# Design review: an antibody Fv against Sm protein F

Target, eukaryotic Sm protein F: MIVNPKPFLIGLVGSEVTVKLKWGLTYTGKLLSTDAYMNLQLGDSCEYVGKEKAGDCGEILIRCNNVLYVKGGGIA

Starting Fv, numbered sequentially along each chain: VH: QVQLVQSGAEVKKPGSSVKVSCKASGGSITNSAIGWVRQAPGQGLEWVGSVIPIKGITNYARKFQGRVTITADKSSNIAYMELTSLRFEDTAVYYCARDEYDDTEVELNGPGEPKEVWGQGTTVTVSS VL: QSALTQPPSASGSPGQSVTISCTGTYNNIGGLDIVSWYQQHAGKVPKLMIFEVSKRPSGVPDRFSGSKSGNTASLTVSGLQAEDEADYYCSSLDVILDQNVFGGGTKLTVL

The predicted pose of the binder on its target:
């Protein structure tokens, strides 16, 4: 890796994001914060299986090691 | 395919500055992340810093903060690394390297593969 | 001093396996899965061999494999061939220094 990805995540703080996990789950919510290890705190979060909403999850913490990618915006 | 061509070798005196260019072809630097890595003679690789041209974001190794400036000119498709107050130990080959960058998505552990391309290197020799 | 510690050299005979270690800290190896390995032949530019600990880019033979345990990453080259003779560097992100770091490099000799 020739580029540090952390500034990308910091730039998303305060925005609605979509977070795809290794295990096939997807979360949407407002990115409230990210820490030094790029763990993610989401507010007003929703869980999705594919495009189907599975539930409201409120405020959650997502460990970076479980994340495939983070995208700006909601579920397309 | 993106290719990177760097400026030619430079011989500099201590205390002077050098500006190395890295021109991209076959693709735009606006969808790129550009990193700079140096290698002193007989030594290992050392990360210098990076720029994300579309965002204007730079990141510098602490060792070089205050002496290095990394920029990109999107219109010419050229990235630059300038190192000031040169010392003998700054003698090295300086590489630029590019990976594809999507400003809408941050991939951490995803299925995507890096599309790393390296320039040929620029030898900077600091001698009196 | 390199932030990541590699043995200065390693060697093996054709057909054997060689493992090169890369030891750091929780801040640069243990805490995230973003370790890369680079191969550099003499006089050539570095080539990415492994990314995200264990993934191979297209075109890299499957005899190159990567792993991590705790704060130590490993590159294993199996079925060693003459063209594998090169310098090998590990690389990662140090999340406290907020910068990419390289190991000091390992010269692999094929006997």
């Amino acid at each position: 890796m020739i580029v540090n990805p952390k500034p990308f995540l910091i730039g998303l703080v305060g925005s609605e994001v979509t977070v795809k996990l290794k295990w096939g789950l997807t979360y949407t919510g407002k990115l409230l914060s990210t820490d030094a290890y790029m763990n993610l705190q989401l507010g007003d979060s929703c869980e999705y299986v594919g495009k189907e909403k599975a539930g409201d999850c409120g405020e959650i913490l997502i460990r970076c090691n479980n994340v495939l990618y983070v995208k700006g915006g909601g579920i397309a | 395919q993106v290719q990177l061509v760097q400026s030619g070798a430079e011989v500099k005196k201590p205390g002077s500055s050098v500006k190395v260019s890295c021109k991209a072809s076959g693709g735009s630097i606006t969808n790129s992340a550009i990193g700079w890595v140096r290698q002193a003679p007989g030594q290992g690789l050392e990360w210098v810093g990076s720029v994300i041209p579309i965002k204007g974001i730079t990141n510098y190794a602490r060792k070089f903060q205050g002496r290095v400036t990394i920029t990109a000119d999107k219109s010419s498709n050229i990235a630059y690394m300038e190192l000031t107050s040169l010392r003998f130990e700054d003698t090295a080959v300086y590489y630029c390297a590019r990976d594809e960058y999507d400003d809408t998505e941050v991939e951490l552990n995803g299925p995507g593969e890096p599309k790393e391309v390296w320039g040929q290197g620029t030898t900077v020799t600091v001698s009196s | 001093q390199s932030a990541l510690t590699q043995p200065p050299s390693a060697s093996g005979s054709p057909g054997q396996s060689v493992t090169i270690s890369c030891t750091g800290t929780y801040n640069n190896i243990g805490g995230l899965d973003i370790v890369s390995w680079y191969q550099q032949h003499a006089g050539k530019v570095p080539k990415l061999m492994i990314f995200e600990v264990s993934k191979r880019p297209s075109g890299v033979p499957d005899r190159f494999s990567g792993s991590k345990s705790g704060n130590t990453a490993s590159l294993t080259v199996s079925g060693l061939q003459a063209e594998d003779e090169a310098d090998y560097y590990c690389s990662s992100l140090d999340v406290i220094l907020d910068q990419n770091v390289f190991g000091g490099g390992t010269k692999l000799t094929v006997l």

Nothing was measured in a laboratory; every structure and outcome here was a computational prediction.

## Candidate 1

Heavy Y101D + light Y26D + light Q99R + light N100H was expected to be a weaker binder than the starting design. Heavy Y101 had rested against target F8 and light Y26 against target Y37, while light N100 had hydrogen-bonded to the target M1 backbone. The aspartates probably sacrificed aromatic packing, but no reliable pose emerged to show it.

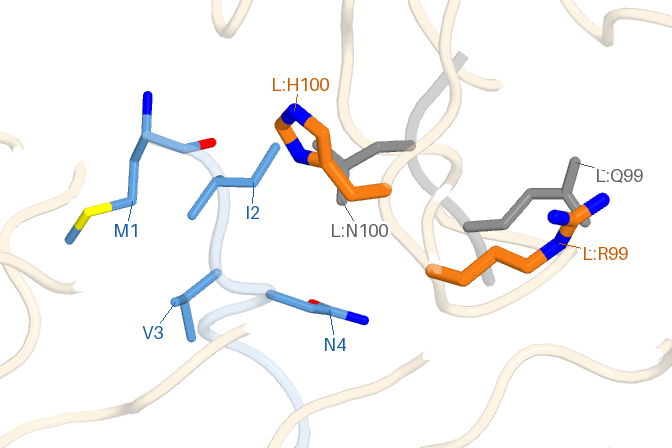
Light N100H + Q99R near target M1 to N4, with old side chains gray, new ones orange and target residues blue. Only one of the repeated predictions is pictured each time, with dashes for its possible hydrogen bonds; the text counts only contacts that most of the models share.

## Candidate 2

Heavy D99W + light Y26W was also expected to bind more weakly than the start. Heavy D99, in CDR-H3, had only grazed target I2, and light Y26, in CDR-L1, had met target Y37. Tryptophan may have been too bulky at either site, though the pose was too uncertain to tell.

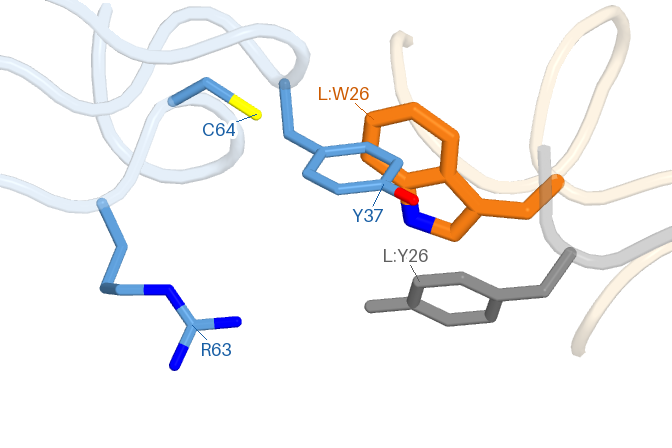
Light Y26W beside target Y37, R63 and C64.

## Candidate 3

Heavy E105R + light I34Y was expected to be a much stronger binder and became the best design so far. In CDR-H3, the arginine kept the contact with target Y69 and also reached K71. In CDR-L1, the tyrosine kept target M1 and added M38. Both larger side chains plausibly covered more surface, but neither was tested alone.

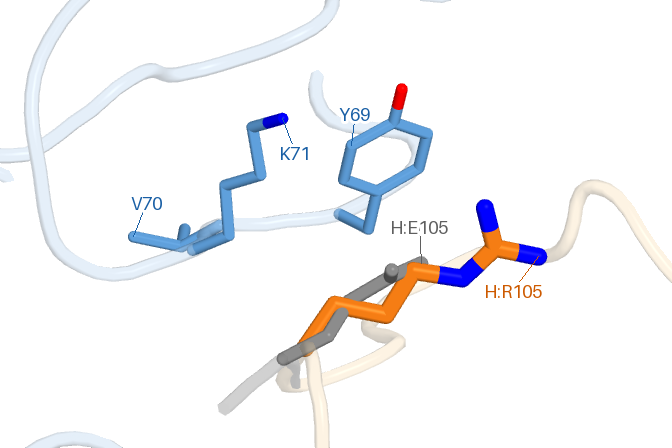
Heavy E105R beside target Y69, V70 and K71.

## Candidate 4

With heavy I57M + light G31K + light D33Y + light N100Y, a much weaker binder than candidate 3 was expected. Light Y100 traded a hydrogen bond to the target M1 backbone for one to V3 and lay against M1 to V3, possibly crowding them. Heavy M57 added target P7 and light K31 met target Y37, but heavy N109 lost its packing with target N65, and heavy P111 with target Y69.

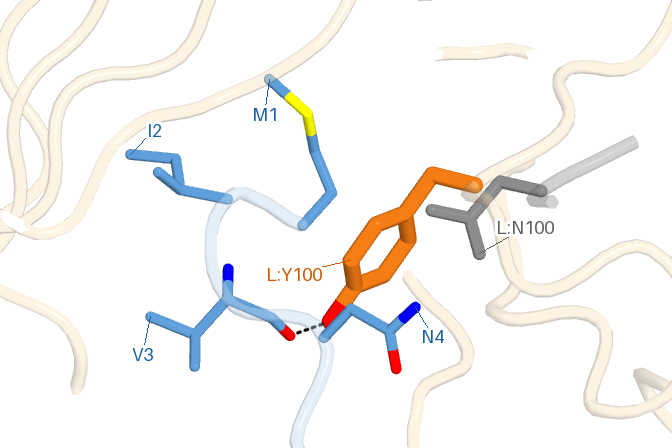
Light N100Y beside target M1 to N4.

## Candidate 5

Heavy E107Q + heavy N109H + heavy P111E + light L32F was expected to be a stronger binder than candidate 3 and replaced it. Heavy H109 kept hydrogen bonds to the target V67 and L68 backbone, exchanged one to C64 for one to N65, and added packing against C64 and L68. The other substitutions kept their partners. A ring able to both pack and hydrogen-bond may have suited this loop, though its effect was not isolated.

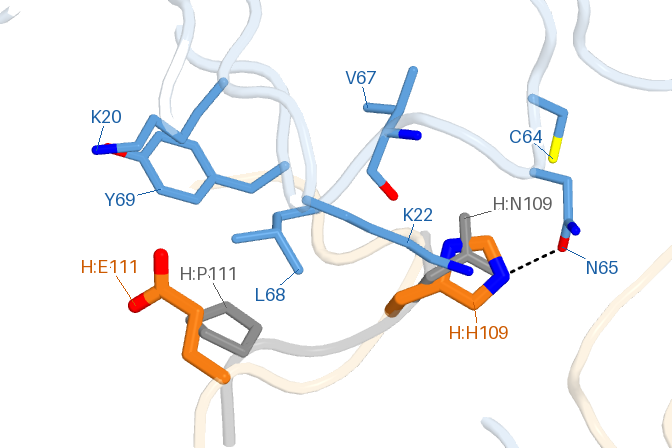
Heavy N109H + P111E near target K22, C64, N65 and V67 to Y69.

## Candidate 6

Heavy V106N + heavy Q107E + light F32H + light V95S was expected to bind much more weakly than candidate 5. Heavy V106 had nestled against target P5, F8 and L9 while pairing backbones with V70. The asparagine paired with target G72 instead, and the pose shifted. A polar side chain probably fitted that hydrophobic patch poorly, although the other substitutions could have contributed.

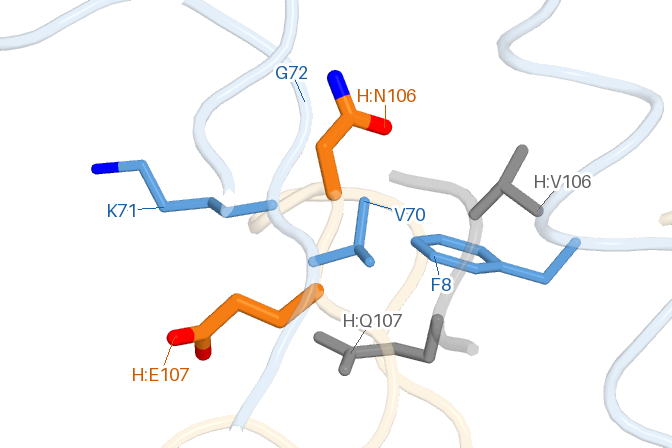
Heavy V106N + Q107E near target F8 and V70 to G72, with the old binder laid onto the new pose.

## Candidate 7

For light G31N + V95L, the expectation was a much weaker binder than candidate 5. Light N31 pressed against target Y37, whereas glycine had merely brushed N65. Light L95 retained its backbone hydrogen bond to target K6 and its packing with Y37 but lost M38. Enlarging both residues together may have crowded target Y37.

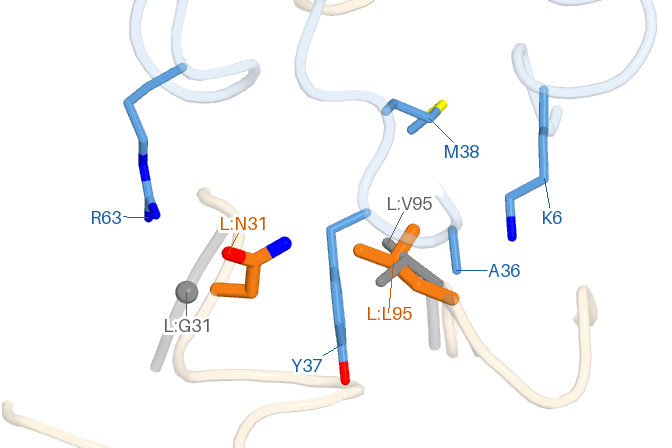
Light G31N + V95L near target K6, Y37 and M38.

## Candidate 8

Heavy H109N + light I96K was expected to be much weaker than candidate 5. The restored asparagine still bonded to the target backbone but gave up packing with C64, N65 and L68. In CDR-L3, light I96 had covered target A36 and Y37, while lysine found no stable partner. Either loss could have mattered.

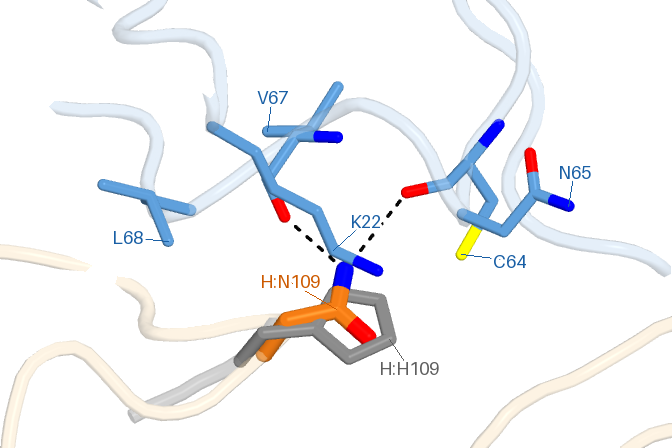
Heavy H109N among target K22, C64, N65, V67 and L68.

## Candidate 9

A much weaker binder than candidate 5 was likewise expected from heavy H109S + light D98L. The small serine held only target L68. Light L98 stayed against target N4 and K6 but could not reproduce the aspartate's hydrogen bond and salt bridge. Lost packing and lost charge pairing were both plausible causes.

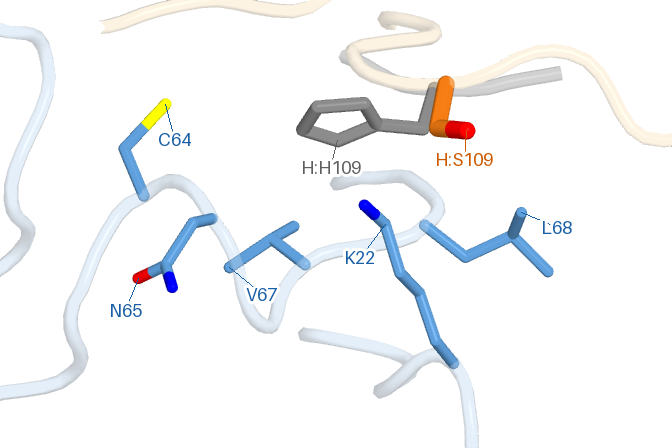
Heavy H109S among target K22, C64, N65, V67 and L68.

## Candidate 10

Light F32H + N100H was expected to bind far more weakly than candidate 5. Light F32 had leaned on target Y37 and C64, whereas the more polar histidine made no lasting contact. Light H100 bonded to the backbone of target M1 and V3 instead of I2, and light D33 lost its salt bridge to target K22. A loosened CDR-L1 may have been partly responsible.

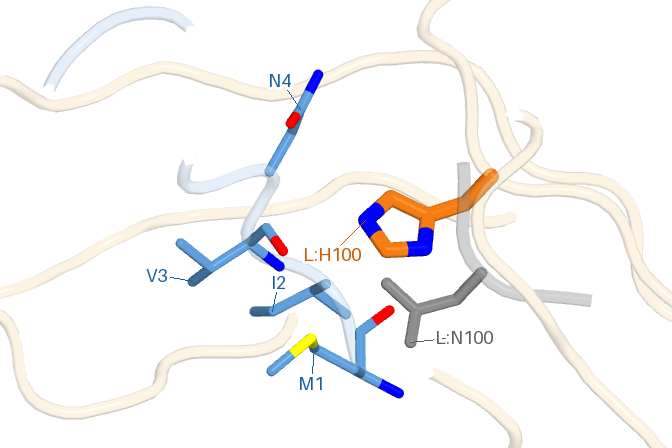
Light N100H beside target M1 to N4.

## Candidate 11

Light F32L + L93N gave a design expected to be much weaker than candidate 5. Light L32 still touched target Y37 and C64. Light N93 exchanged packing with target I2 and N4 for a hydrogen bond to N4, and heavy V37 and W47 lost target M1. The new bond perhaps failed to repay the lost nonpolar contact.

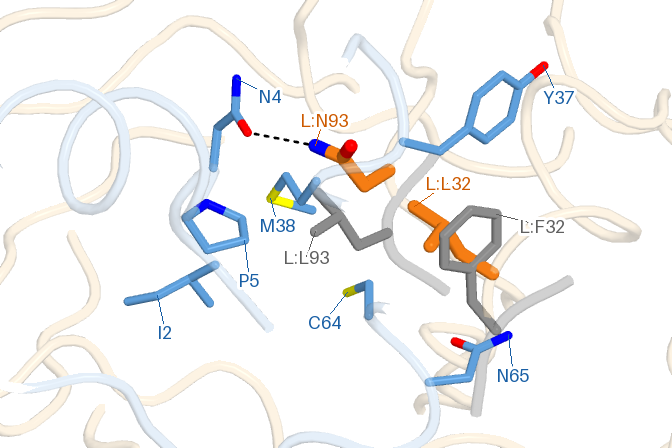
Light F32L + L93N near target I2, N4, Y37 and C64.

## Candidate 12

With light F32G + D33P, binding was expected to fall far below that of candidate 5. Neither new residue engaged the target consistently, so their predecessors' packing with target Y37 and C64 and salt bridge to K22 disappeared. Adjacent glycine and proline may also have reshaped CDR-L1.

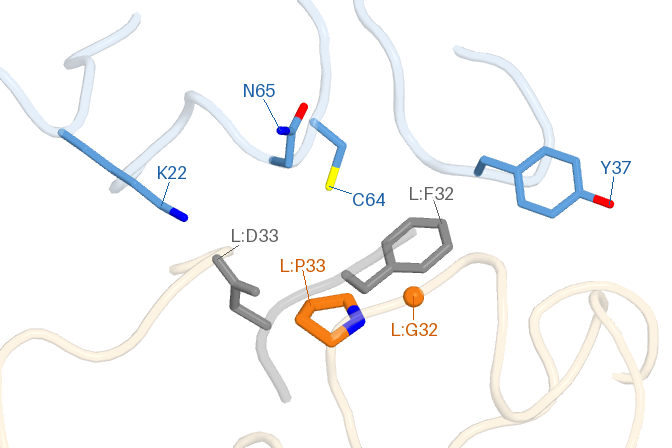
Light F32G + D33P near target K22, Y37 and C64.

## Candidate 13

Heavy G110F + light V95L was expected to be a stronger binder than candidate 5 and became the best design so far. Glycine had only skimmed target L68, whereas phenylalanine reached target M1, which heavy V37 and W47 released. Light L95 preserved the valine's contacts, and heavy D99 and E116 gained packing with target I2. Since light V95L also appeared in candidate 7, the phenylalanine seemed the likelier contributor, though it was never tested alone.

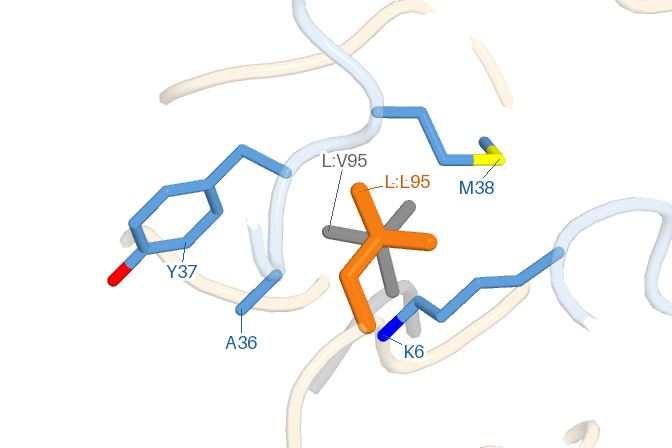
Light V95L beside target K6, A36, Y37 and M38.

## Candidate 14

Heavy A33L + I34V + V106I + Q107V was expected to be a weaker binder than candidate 13. Heavy I106 added packing with target L12 and V70. However, heavy L33 and E116 lost target I2, and heavy F110 lost target M1. A looser hold on the target's N-terminus may have outweighed the gain.

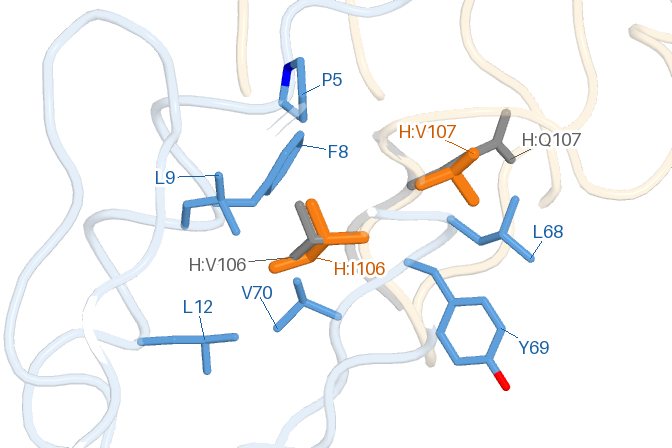
Heavy V106I + Q107V near target P5, F8, L9, L12 and V70.

## Candidate 15

From heavy R105G + light G31H, a much weaker binder than candidate 13 was expected. Glycine removed the arginine's packing against target Y69 and may have made CDR-H3 more flexible. Light H31 lay against target Y37 and bonded to its backbone, apparently displacing light F32 toward target M38.

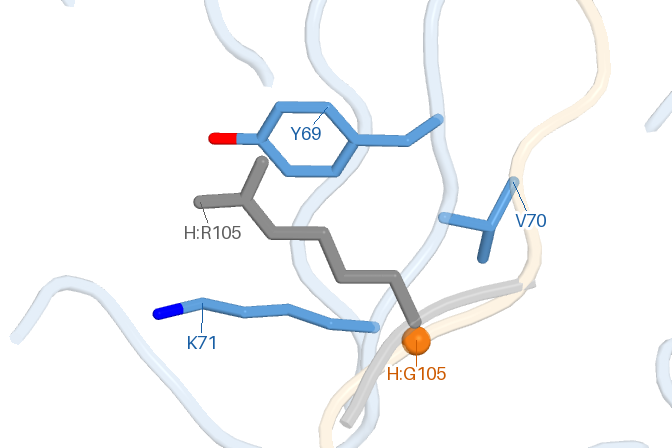
Heavy R105G beside target Y69, V70 and K71.

## The best design and what the predictions favored

Candidate 13 was the best overall and was expected to be a much stronger binder than the start. It carried heavy E105R + E107Q + N109H + G110F + P111E and light L32F + I34Y + V95L.

Final sequence: VH: QVQLVQSGAEVKKPGSSVKVSCKASGGSITNSAIGWVRQAPGQGLEWVGSVIPIKGITNYARKFQGRVTITADKSSNIAYMELTSLRFEDTAVYYCARDEYDDTRVQLHFEGEPKEVWGQGTTVTVSS VL: QSALTQPPSASGSPGQSVTISCTGTYNNIGGFDYVSWYQQHAGKVPKLMIFEVSKRPSGVPDRFSGSKSGNTASLTVSGLQAEDEADYYCSSLDLILDQNVFGGGTKLTVL

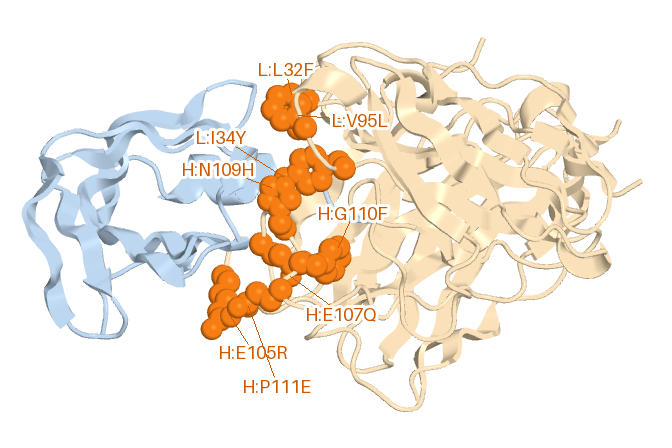
The final complex, with the target pale blue, the binder pale orange and side chains that differ from the start as orange spheres.

The predictions favored a CDR-H3 that paired backbones with target L68 and V70. Its preferred side chains were a long one at heavy 105 against target Y69, hydrophobic ones at heavy 106 and 108 against the target's P5 to L9 helix, and histidine at heavy 109 against target C64 and N65. Around target M1 to N4, they favored aromatic heavy F110, small heavy A33 and nonpolar light L93. Target Y37 and M38 suited aromatic or aliphatic residues at light 26, 32, 34, 95 and 96, and target K6 suited acidic light D98.

Candidates that enlarged light G31, replaced light D33 or N100, shrank heavy H109, or put polar residues at the hydrophobic positions were all predicted to bind more weakly. Because substitutions always came in groups, each single-position preference remained an inference.